Interviewer: The surface this nanobody covers is a patch of strands, edged by loops and a bit of helix, on a DUF4177 domain-containing protein from Paracoccaceae.

The target sequence is: MTSTSRLFSPALLIALLLASPAGAECFADYKAKQESPYRLHYGVMKIDSDPCTMSDSVSATVSGRLQAAGWQLLSVQSVFDESGLESRKQDAGGYFLRF

The starting nanobody is: QVQLQESGGGLVQPGSSLRLSCAASGFTFKRDSMHWVRQAPGKGPEWVSIIVEFFEVENYATSVKGRFSISRDNPSKTLYLQMNSLRPEDSAVYYCARAYFDTKEDVYSPPDYAYRGQGTQVTVSS

Modelled complex:
């Protein structure tokens, strides 16, 4: 009763343990404003975009999260992976990965 | 040393257009702003408009929004104010001014009126 096919699944078990979503992290830099008082900032935001490329959905995501924080999106400047973070950190200042 | 020289004013009829110029020298900061301010006889200064090149934004006082347009020409270091649909209440001496961006507060300081010239007179009358 126990003639189980135990030899047919060792790779399947390993595949289940290794099946993590290894998608590259995606980021956008942007410019934003407020009206009262008139304020401006440049920032960097982590986004959930796959593929990690510029699109209308990226702009909508960035705009929606900024609006929830009381900011209006002026423009998304670029979309990039982790390798683009360090070169933008100084310019973003306090708005580096803030929202 | 910042030097600002306004020009292009004149006497015009209501509904006319006029373009003011401001020649600027002695400064270039990535986030500096330029402003137009006006002063009518017997009144205090009134802020009119701002341009910030780094953010590619302009803004206006509500009294001129939709009628006035601020712009900048970097090769000639000249600021412009295009004034359309002019009204008698736009009559004033117009000055340009410079302000710093406060990176800690993400706001601009009030314009430093010590960096204005003699101004340029705009008179709108029938």
């Amino acid at each position: 009763m126990t003639s189980t096919s135990r030899l047919f699944s060792p790779a399947l078990l390993i595949a289940l343990l290794l099946a993590s979503p290894a998608g590259a992290e995606c980021f956008a830099d942007y410019k934003a404003k407020q009206e009262s008082p008139y304020r401006l900032h440049y920032g960097v935001m982590k986004i959930d975009s796959d593929p990690c490329t510029m699109s209308d959905s990226v702009s909508a995501t960035v705009s929606g999260r900024l609006q929830a924080a009381g900011w209006q999106l002026l423009s998304v400047q670029s979309v990039f992976d982790e390798s683009g973070l360090e070169s933008r950190k100084q310019d973003a200042g306090g708005y580096f990965l803030r929202f | 040393q910042v030097q600002l020289q306004e020009s292009g004013g004149g006497l015009v009829q209501p509904g006319s257009s006029l373009r003011l110029s401001c020649a600027a020298s002695g400064f270039t900061f990535k986030r500096d702003s330029m402003h137009w301010v006006r002063q009518a006889p017997g009144k205090g200064p009134e802020w009119v408009s701002i341009i910030v090149e780094f953010f590619e934004v302009e803004n206006y006082a509500t009294s001129v929004k939709g009628r006035f347009s601020i712009s900048r020409d970097n090769p000639s270091k000249t600021l412009y104010l295009q004034m359309n649909s002019l009204r008698p209440e736009d009559s004033a001496v117009y000055y340009c001014a410079r302000a710093y961006f406060d990176t800690k507060e993400d706001v601009y300081s009030p314009p430093d009126y010590a960096y204005r010239g003699q101004g340029t007179q705009v008179t709108v009358s029938s």

How should we read the variants?

Designer: Structures and outcomes alike are computed, with effects on binding predicted from modelled interfaces rather than measured. Each variant is compared with the reference, the best design so far. Mutations are always in the binder, and numbering runs sequentially along each chain, without an antibody scheme.

Interviewer: Take V57Y, E58D and E105G together, written V57->Y, E58->D and E105->G. In CDR2, V57 rests on target L40 and L74, while E58 has no steady partner. In CDR3, E105 grazes target R39.

Designer: The combination is expected to hurt. The variant has no reliable modelled placement. Tyrosine may be too bulky beside the leucines, but its effect isn't isolated.

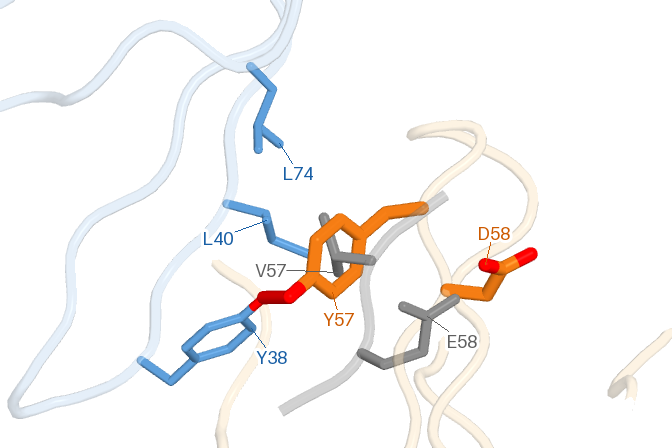
V57->Y and E58->D, with old side chains gray, new ones orange, and target Y38, L40 and L74 blue. These views use one predicted model apiece and draw its polar contacts as dashes; the text follows the consensus of the predictions, so the two can differ.

Interviewer: What about F55->H, N59->K and V107->S? F55 lies against target K31, L40, H41 and Y42, N59 brushes target E35 and Y38, and V107 meets target R39.

Designer: These are expected to hurt badly, and the binder's position becomes uncertain. Making two hydrophobic contact residues polar plausibly costs packing.

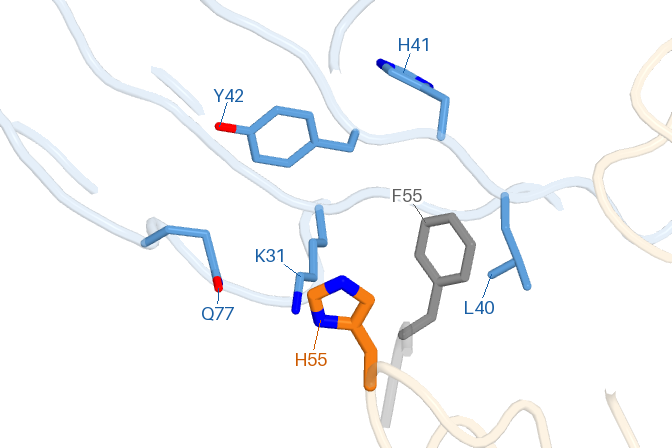
F55->H, laid onto the earlier design's pose, with target K31, L40, H41, Y42 and Q77.

Interviewer: And K30->S alone? This CDR1 lysine has no consistent target contact.

Designer: It is expected to hurt. No dependable pose emerges, and the starting contacts don't explain the loss.

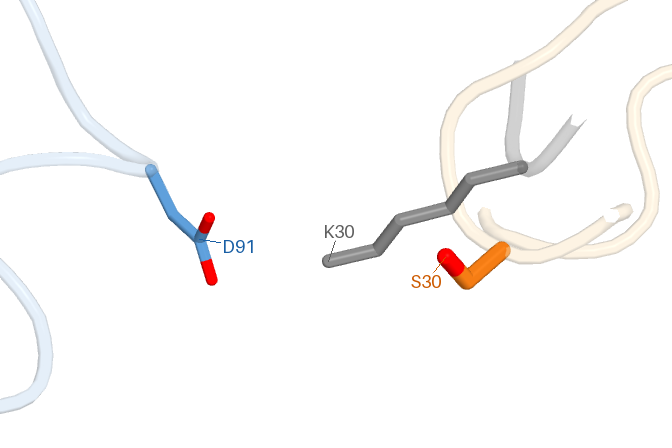
K30->S with target D91.

Interviewer: D106->I replaces a CDR3 aspartate that only skims target Y38 and R39. What happens?

Designer: Little change is expected, so the reference stays. I106 packs against target L40 and shares a backbone hydrogen bond with it, and binder E105 gains a salt bridge to target R39. Binder F101 leaves L40, however, so gains and losses may cancel.

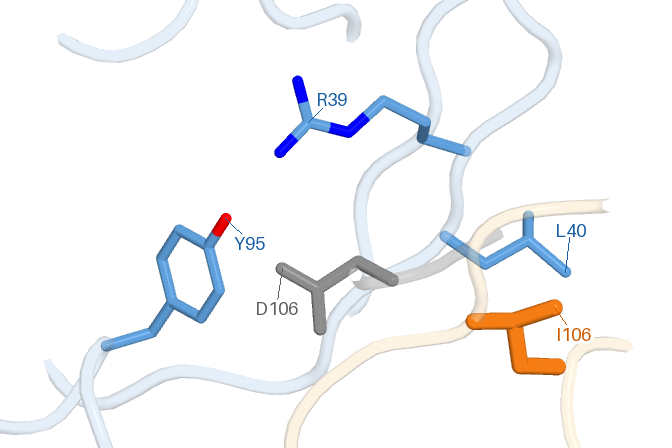
D106->I with target R39, L40 and Y95.

Interviewer: How about V57->A with Y108->T? V57 touches target L40 and L74, while Y108 in CDR3 has no regular partner.

Designer: The pair is expected to help, and becomes the reference. A57 keeps only L40, and T108 makes no steady contact. That leaves the gain unexplained, and either mutation could be responsible.

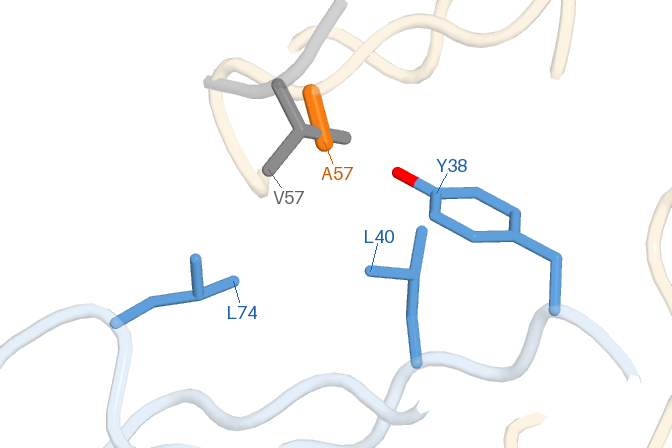
V57->A with target Y38, L40 and L74.

Interviewer: In CDR2, F54 hydrogen-bonds through its backbone to target K31 and leans on K31 and Y42. What does F54->W do?

Designer: It is expected to help, and is carried forward. W54 keeps those contacts and also reaches target D91. The larger ring probably covers more surface, outweighing a contact that binder F55 loses with target L74.

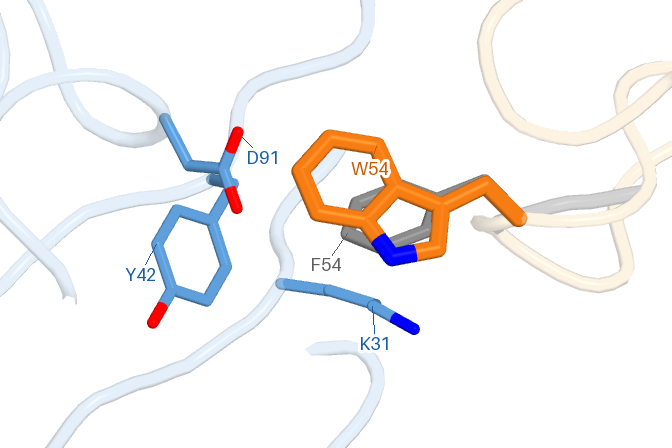
F54->W with target K31, Y42 and D91.

Interviewer: Consider A57->G and T103->E. A57 touches target L40, and T103 in CDR3 sits against target H41.

Designer: They are expected to hurt severely, leaving no trustworthy pose. Glycine removes a nonpolar contact and may loosen the loop, while glutamate may bring charge where it is poorly accommodated.

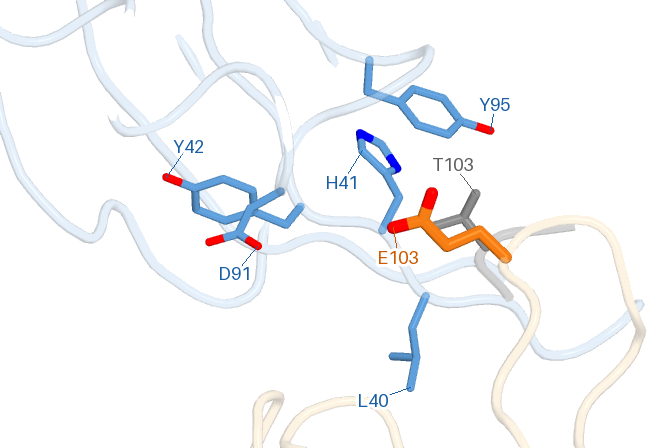
T103->E with target L40, H41, Y42, D91 and Y95.

Interviewer: What of K30->R with F55->M? In this reference, K30 forms a salt bridge with target D91, and F55 still covers target K31, L40, H41 and Y42.

Designer: This variant is expected to hurt a great deal. R30 preserves the bridge, and binder D106 gains one with target R39, but M55 loses Y42. I suspect a flexible methionine cannot replace the flat ring, though arginine may contribute.

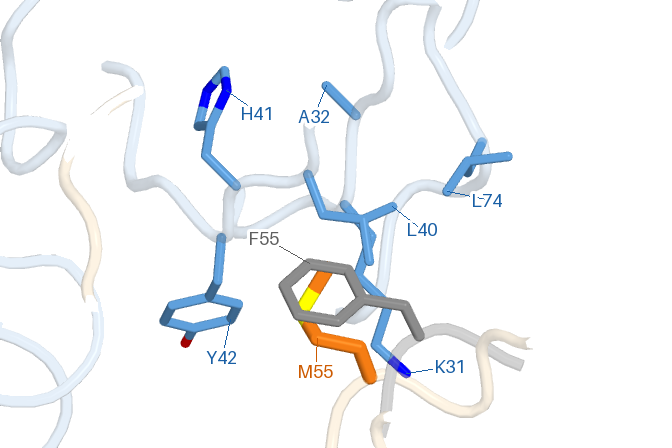
F55->M with target K31, A32, L40, H41, Y42 and L74.

Interviewer: Suppose F55->M comes with D106->R instead. F55 has those same partners, and D106 lightly touches target P37 and Y38.

Designer: That too is expected to hurt greatly, now without a reliable placement. The shared methionine is the natural suspect, although an arginine near target R39 could add repulsion.

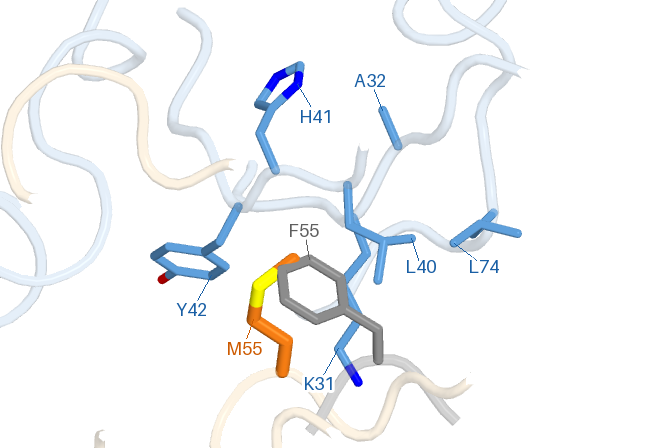
F55->M with target K31, A32, L40, H41, Y42 and L74.

Interviewer: K104->G removes a CDR3 side chain with no stable target contact. How does it fare?

Designer: It is expected to help, and joins the reference. G104 makes a backbone-to-backbone hydrogen bond with target L40, and binder T108 settles against target Y38. Glycine probably lets the loop approach the strand more closely. That apparently outweighs losing binder R31's salt bridge to target D91 and binder F101's contact with L40.

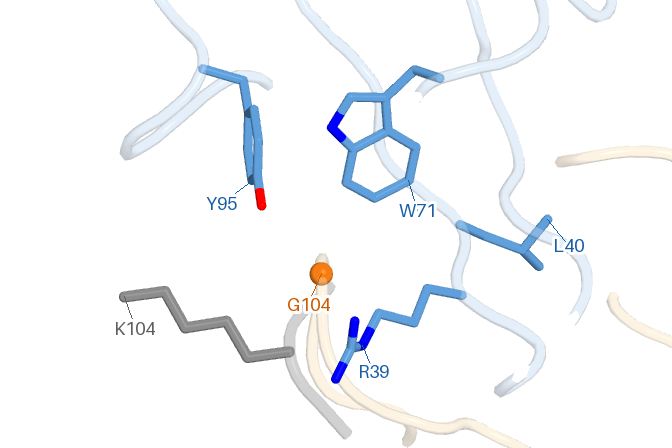
K104->G with target R39, L40, W71 and Y95.

Interviewer: And W54->G? The tryptophan contacts target K31, Y42 and D91, with its backbone bonded to K31.

Designer: Here glycine is expected to hurt sharply. The binding pose is unresolved, likely because the ring's whole packing surface disappears.

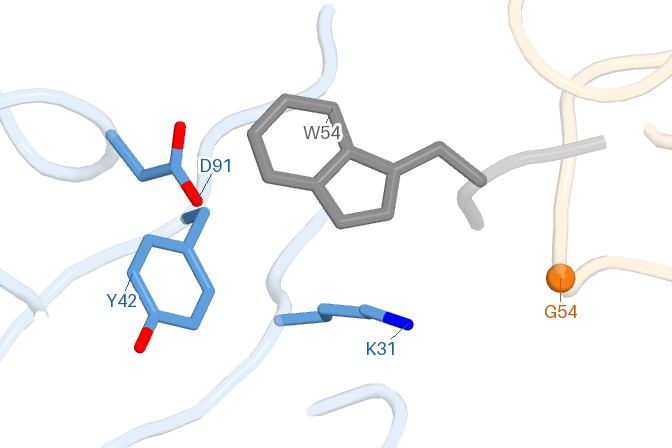
W54->G, laid onto the earlier design's pose, with target K31, Y42 and D91.

Interviewer: F101->Y adds a hydroxyl to a CDR3 residue that currently has no steady partner. What follows?

Designer: The mutation is expected to hurt. Y101 touches target L40 and hydrogen-bonds to its backbone, but binder T108 loses target Y38. The new bond may pull the loop out of a better arrangement.

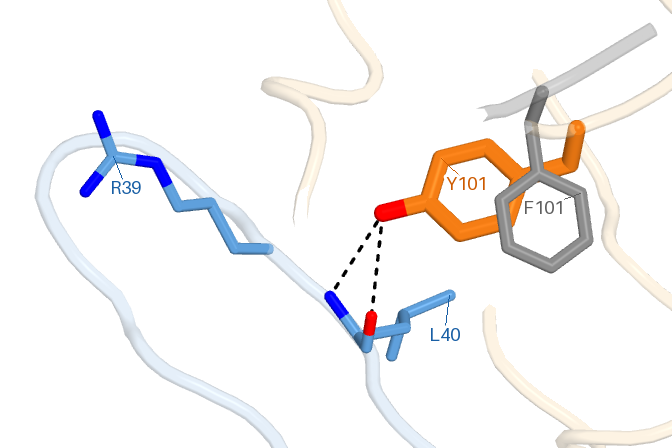
F101->Y with target R39 and L40.

Interviewer: Now F55->L, E58->D and T103->V. F55 spans target K31, L40, H41 and Y42. E58 grazes target Y38, and T103 skims target L40, H41, Y42 and Y95.

Designer: Together they are expected to hurt heavily. D58 gains a backbone hydrogen bond to Y38, and V103 packs against H41 and Y95. But L55 retains only K31 and L40, and binder R31 loses its hydrogen bond to target D91's backbone. The missing ring at 55 again seems the likeliest cause.

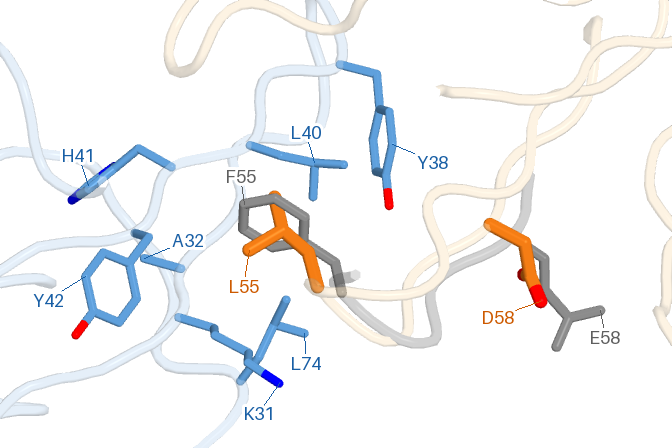
F55->L and E58->D with target K31, A32, Y38, L40, H41, Y42 and L74.

Interviewer: What about K30->G, E58->R and E105->R? K30 pairs with target D91. Both glutamates brush target Y38, and E105 also brushes target R39.

Designer: This set is expected to hurt. The arginines remain peripheral, and G30 loses D91. Binder R31 trades its bond to D91's backbone for a salt bridge, binder F101 regains target L40, and binder T108 leaves Y38. Losing the lysine may matter most, which would fit K30->S.

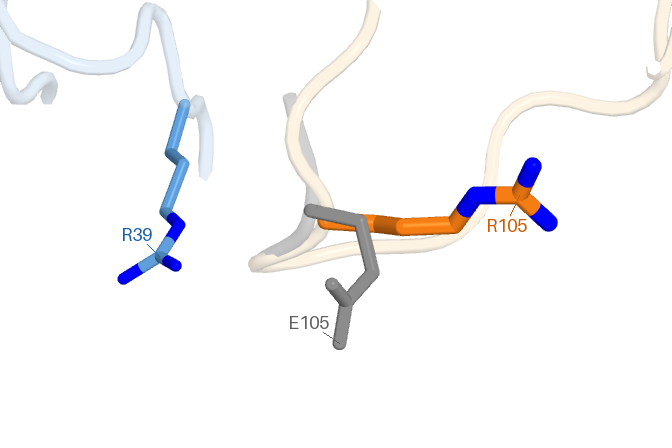
E105->R with target R39.

Interviewer: W54->Y puts a different aromatic where tryptophan meets target K31, Y42 and D91. What is predicted?

Designer: The swap is expected to hurt. Y54 keeps its backbone bond and packing with K31 but loses Y42 and D91, and binder K30 and R31 also release D91. Binder I50, F55 and F101 pick up target Y38, L74 and L40, respectively. The smaller ring may let the binder shift away from D91.

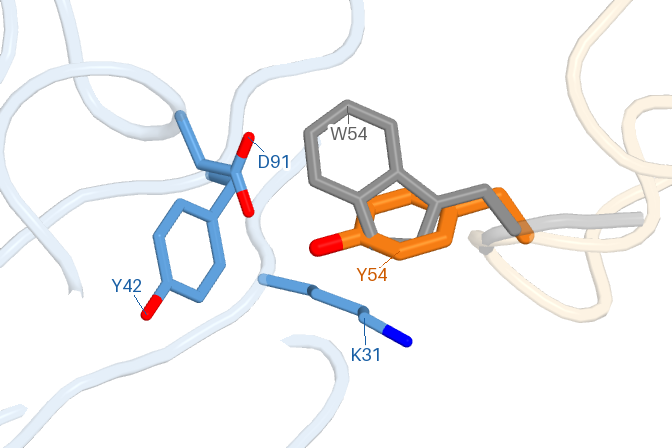
W54->Y with target K31, Y42 and D91.

Interviewer: Take N59->M, G104->Y and V107->W. N59 and V107 rest on target Y38, and the backbones of G104 and V107 pair with those of target L40 and Y38, respectively.

Designer: They are expected to hurt badly. Both backbone pairings vanish, and Y104 only grazes the target. M59 contacts target E35 and Y38, W107 stays on Y38, binder W47 and Y60 also engage Y38, and binder R31 gains a salt bridge to target D91. Despite those additions, the bulky side chains probably hold CDR3 off the target's backbone.

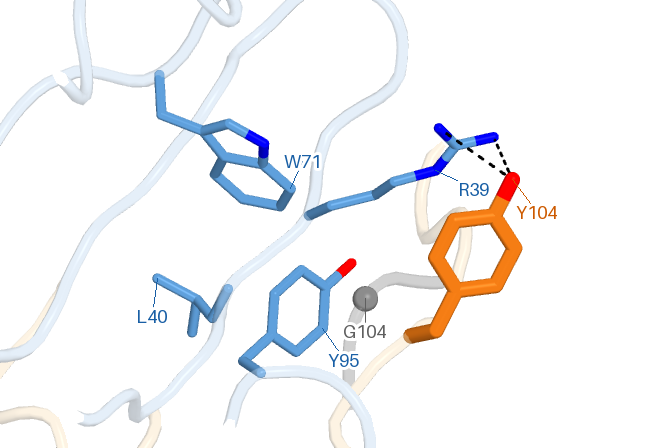
G104->Y with target R39, L40, W71 and Y95.

Interviewer: And K30->H, V52->F and V107->E? K30 bridges to target D91, V52 in CDR2 touches target L40, and V107 holds target Y38 through packing and a backbone bond.

Designer: The trio is expected to hurt severely, with no convincing pose. A weakened salt bridge, crowding at L40 and charge against Y38 are all plausible, but cannot be separated.

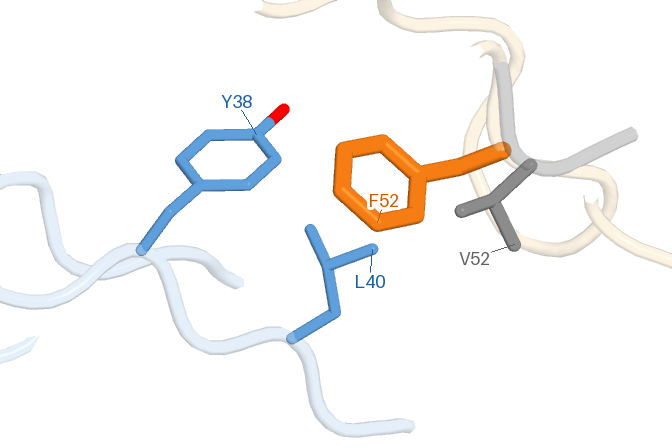
V52->F, laid onto the earlier design's pose, with target Y38 and L40.

Interviewer: How about M34->D, A57->V and T103->P? M34 in CDR1 has no steady target contact, A57 touches target L40, and T103 skims target L40, H41, Y42 and Y95.

Designer: These are expected to help, and all enter the reference. V57 reaches target Y38, L40 and L74, P103 packs against H41 and Y95, and binder V107 adds L40. D34 has no steady partner. Valine may fill space while proline steadies the loop, but no single mutation can take the credit.

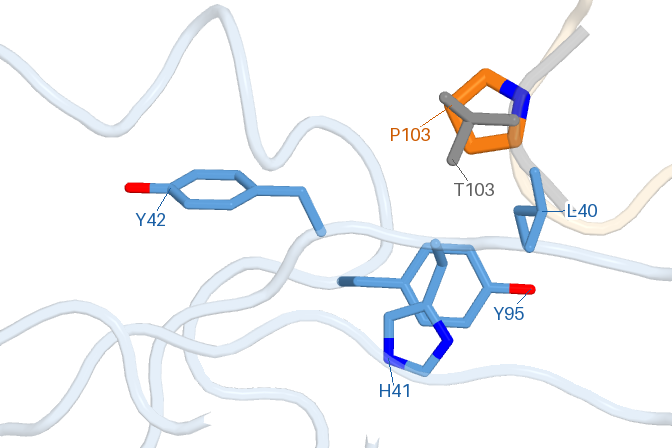
T103->P with target L40, H41, Y42 and Y95.

Interviewer: Which design is best overall?

Designer: That one, which is predicted to bind far better than the start. It carries M34->D, F54->W, T103->P, K104->G and Y108->T, with position 57 back at valine.

Its sequence is: QVQLQESGGGLVQPGSSLRLSCAASGFTFKRDSDHWVRQAPGKGPEWVSIIVEWFEVENYATSVKGRFSISRDNPSKTLYLQMNSLRPEDSAVYYCARAYFDPGEDVTSPPDYAYRGQGTQVTVSS

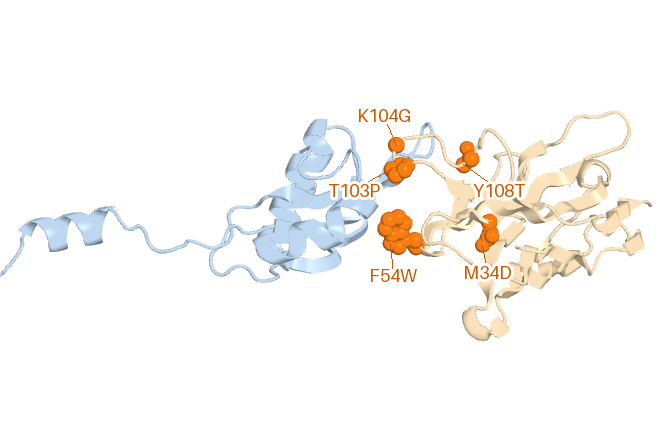
The whole final complex, with the target pale blue, the binder pale orange and side chains that differ from the start as orange spheres.

Interviewer: So what does this target want from a binder?

Designer: The predictions favor an aromatic pair in CDR2: tryptophan at 54 across target K31, Y42 and D91, and phenylalanine at 55 over target K31, L40, H41 and Y42. Modest hydrophobic side chains at 52 and 57 suit target L40, while binder K30 and R31 engage target D91.

In CDR3, they favor a close backbone approach, with glycine at 104 bonding to target L40 and valine at 107 to target Y38. Proline at 103 fits against target H41 and Y95, and binder N59 and T108 rest on Y38, though none of those three is tested alone.

They argue against shrinking 54 and, from combined mutations, against replacing F55, adding bulk at 52 or 104, or putting charge at 103 or 107. Extra contacts elsewhere are not expected to make up for losing the aromatic packing or the backbone pairing.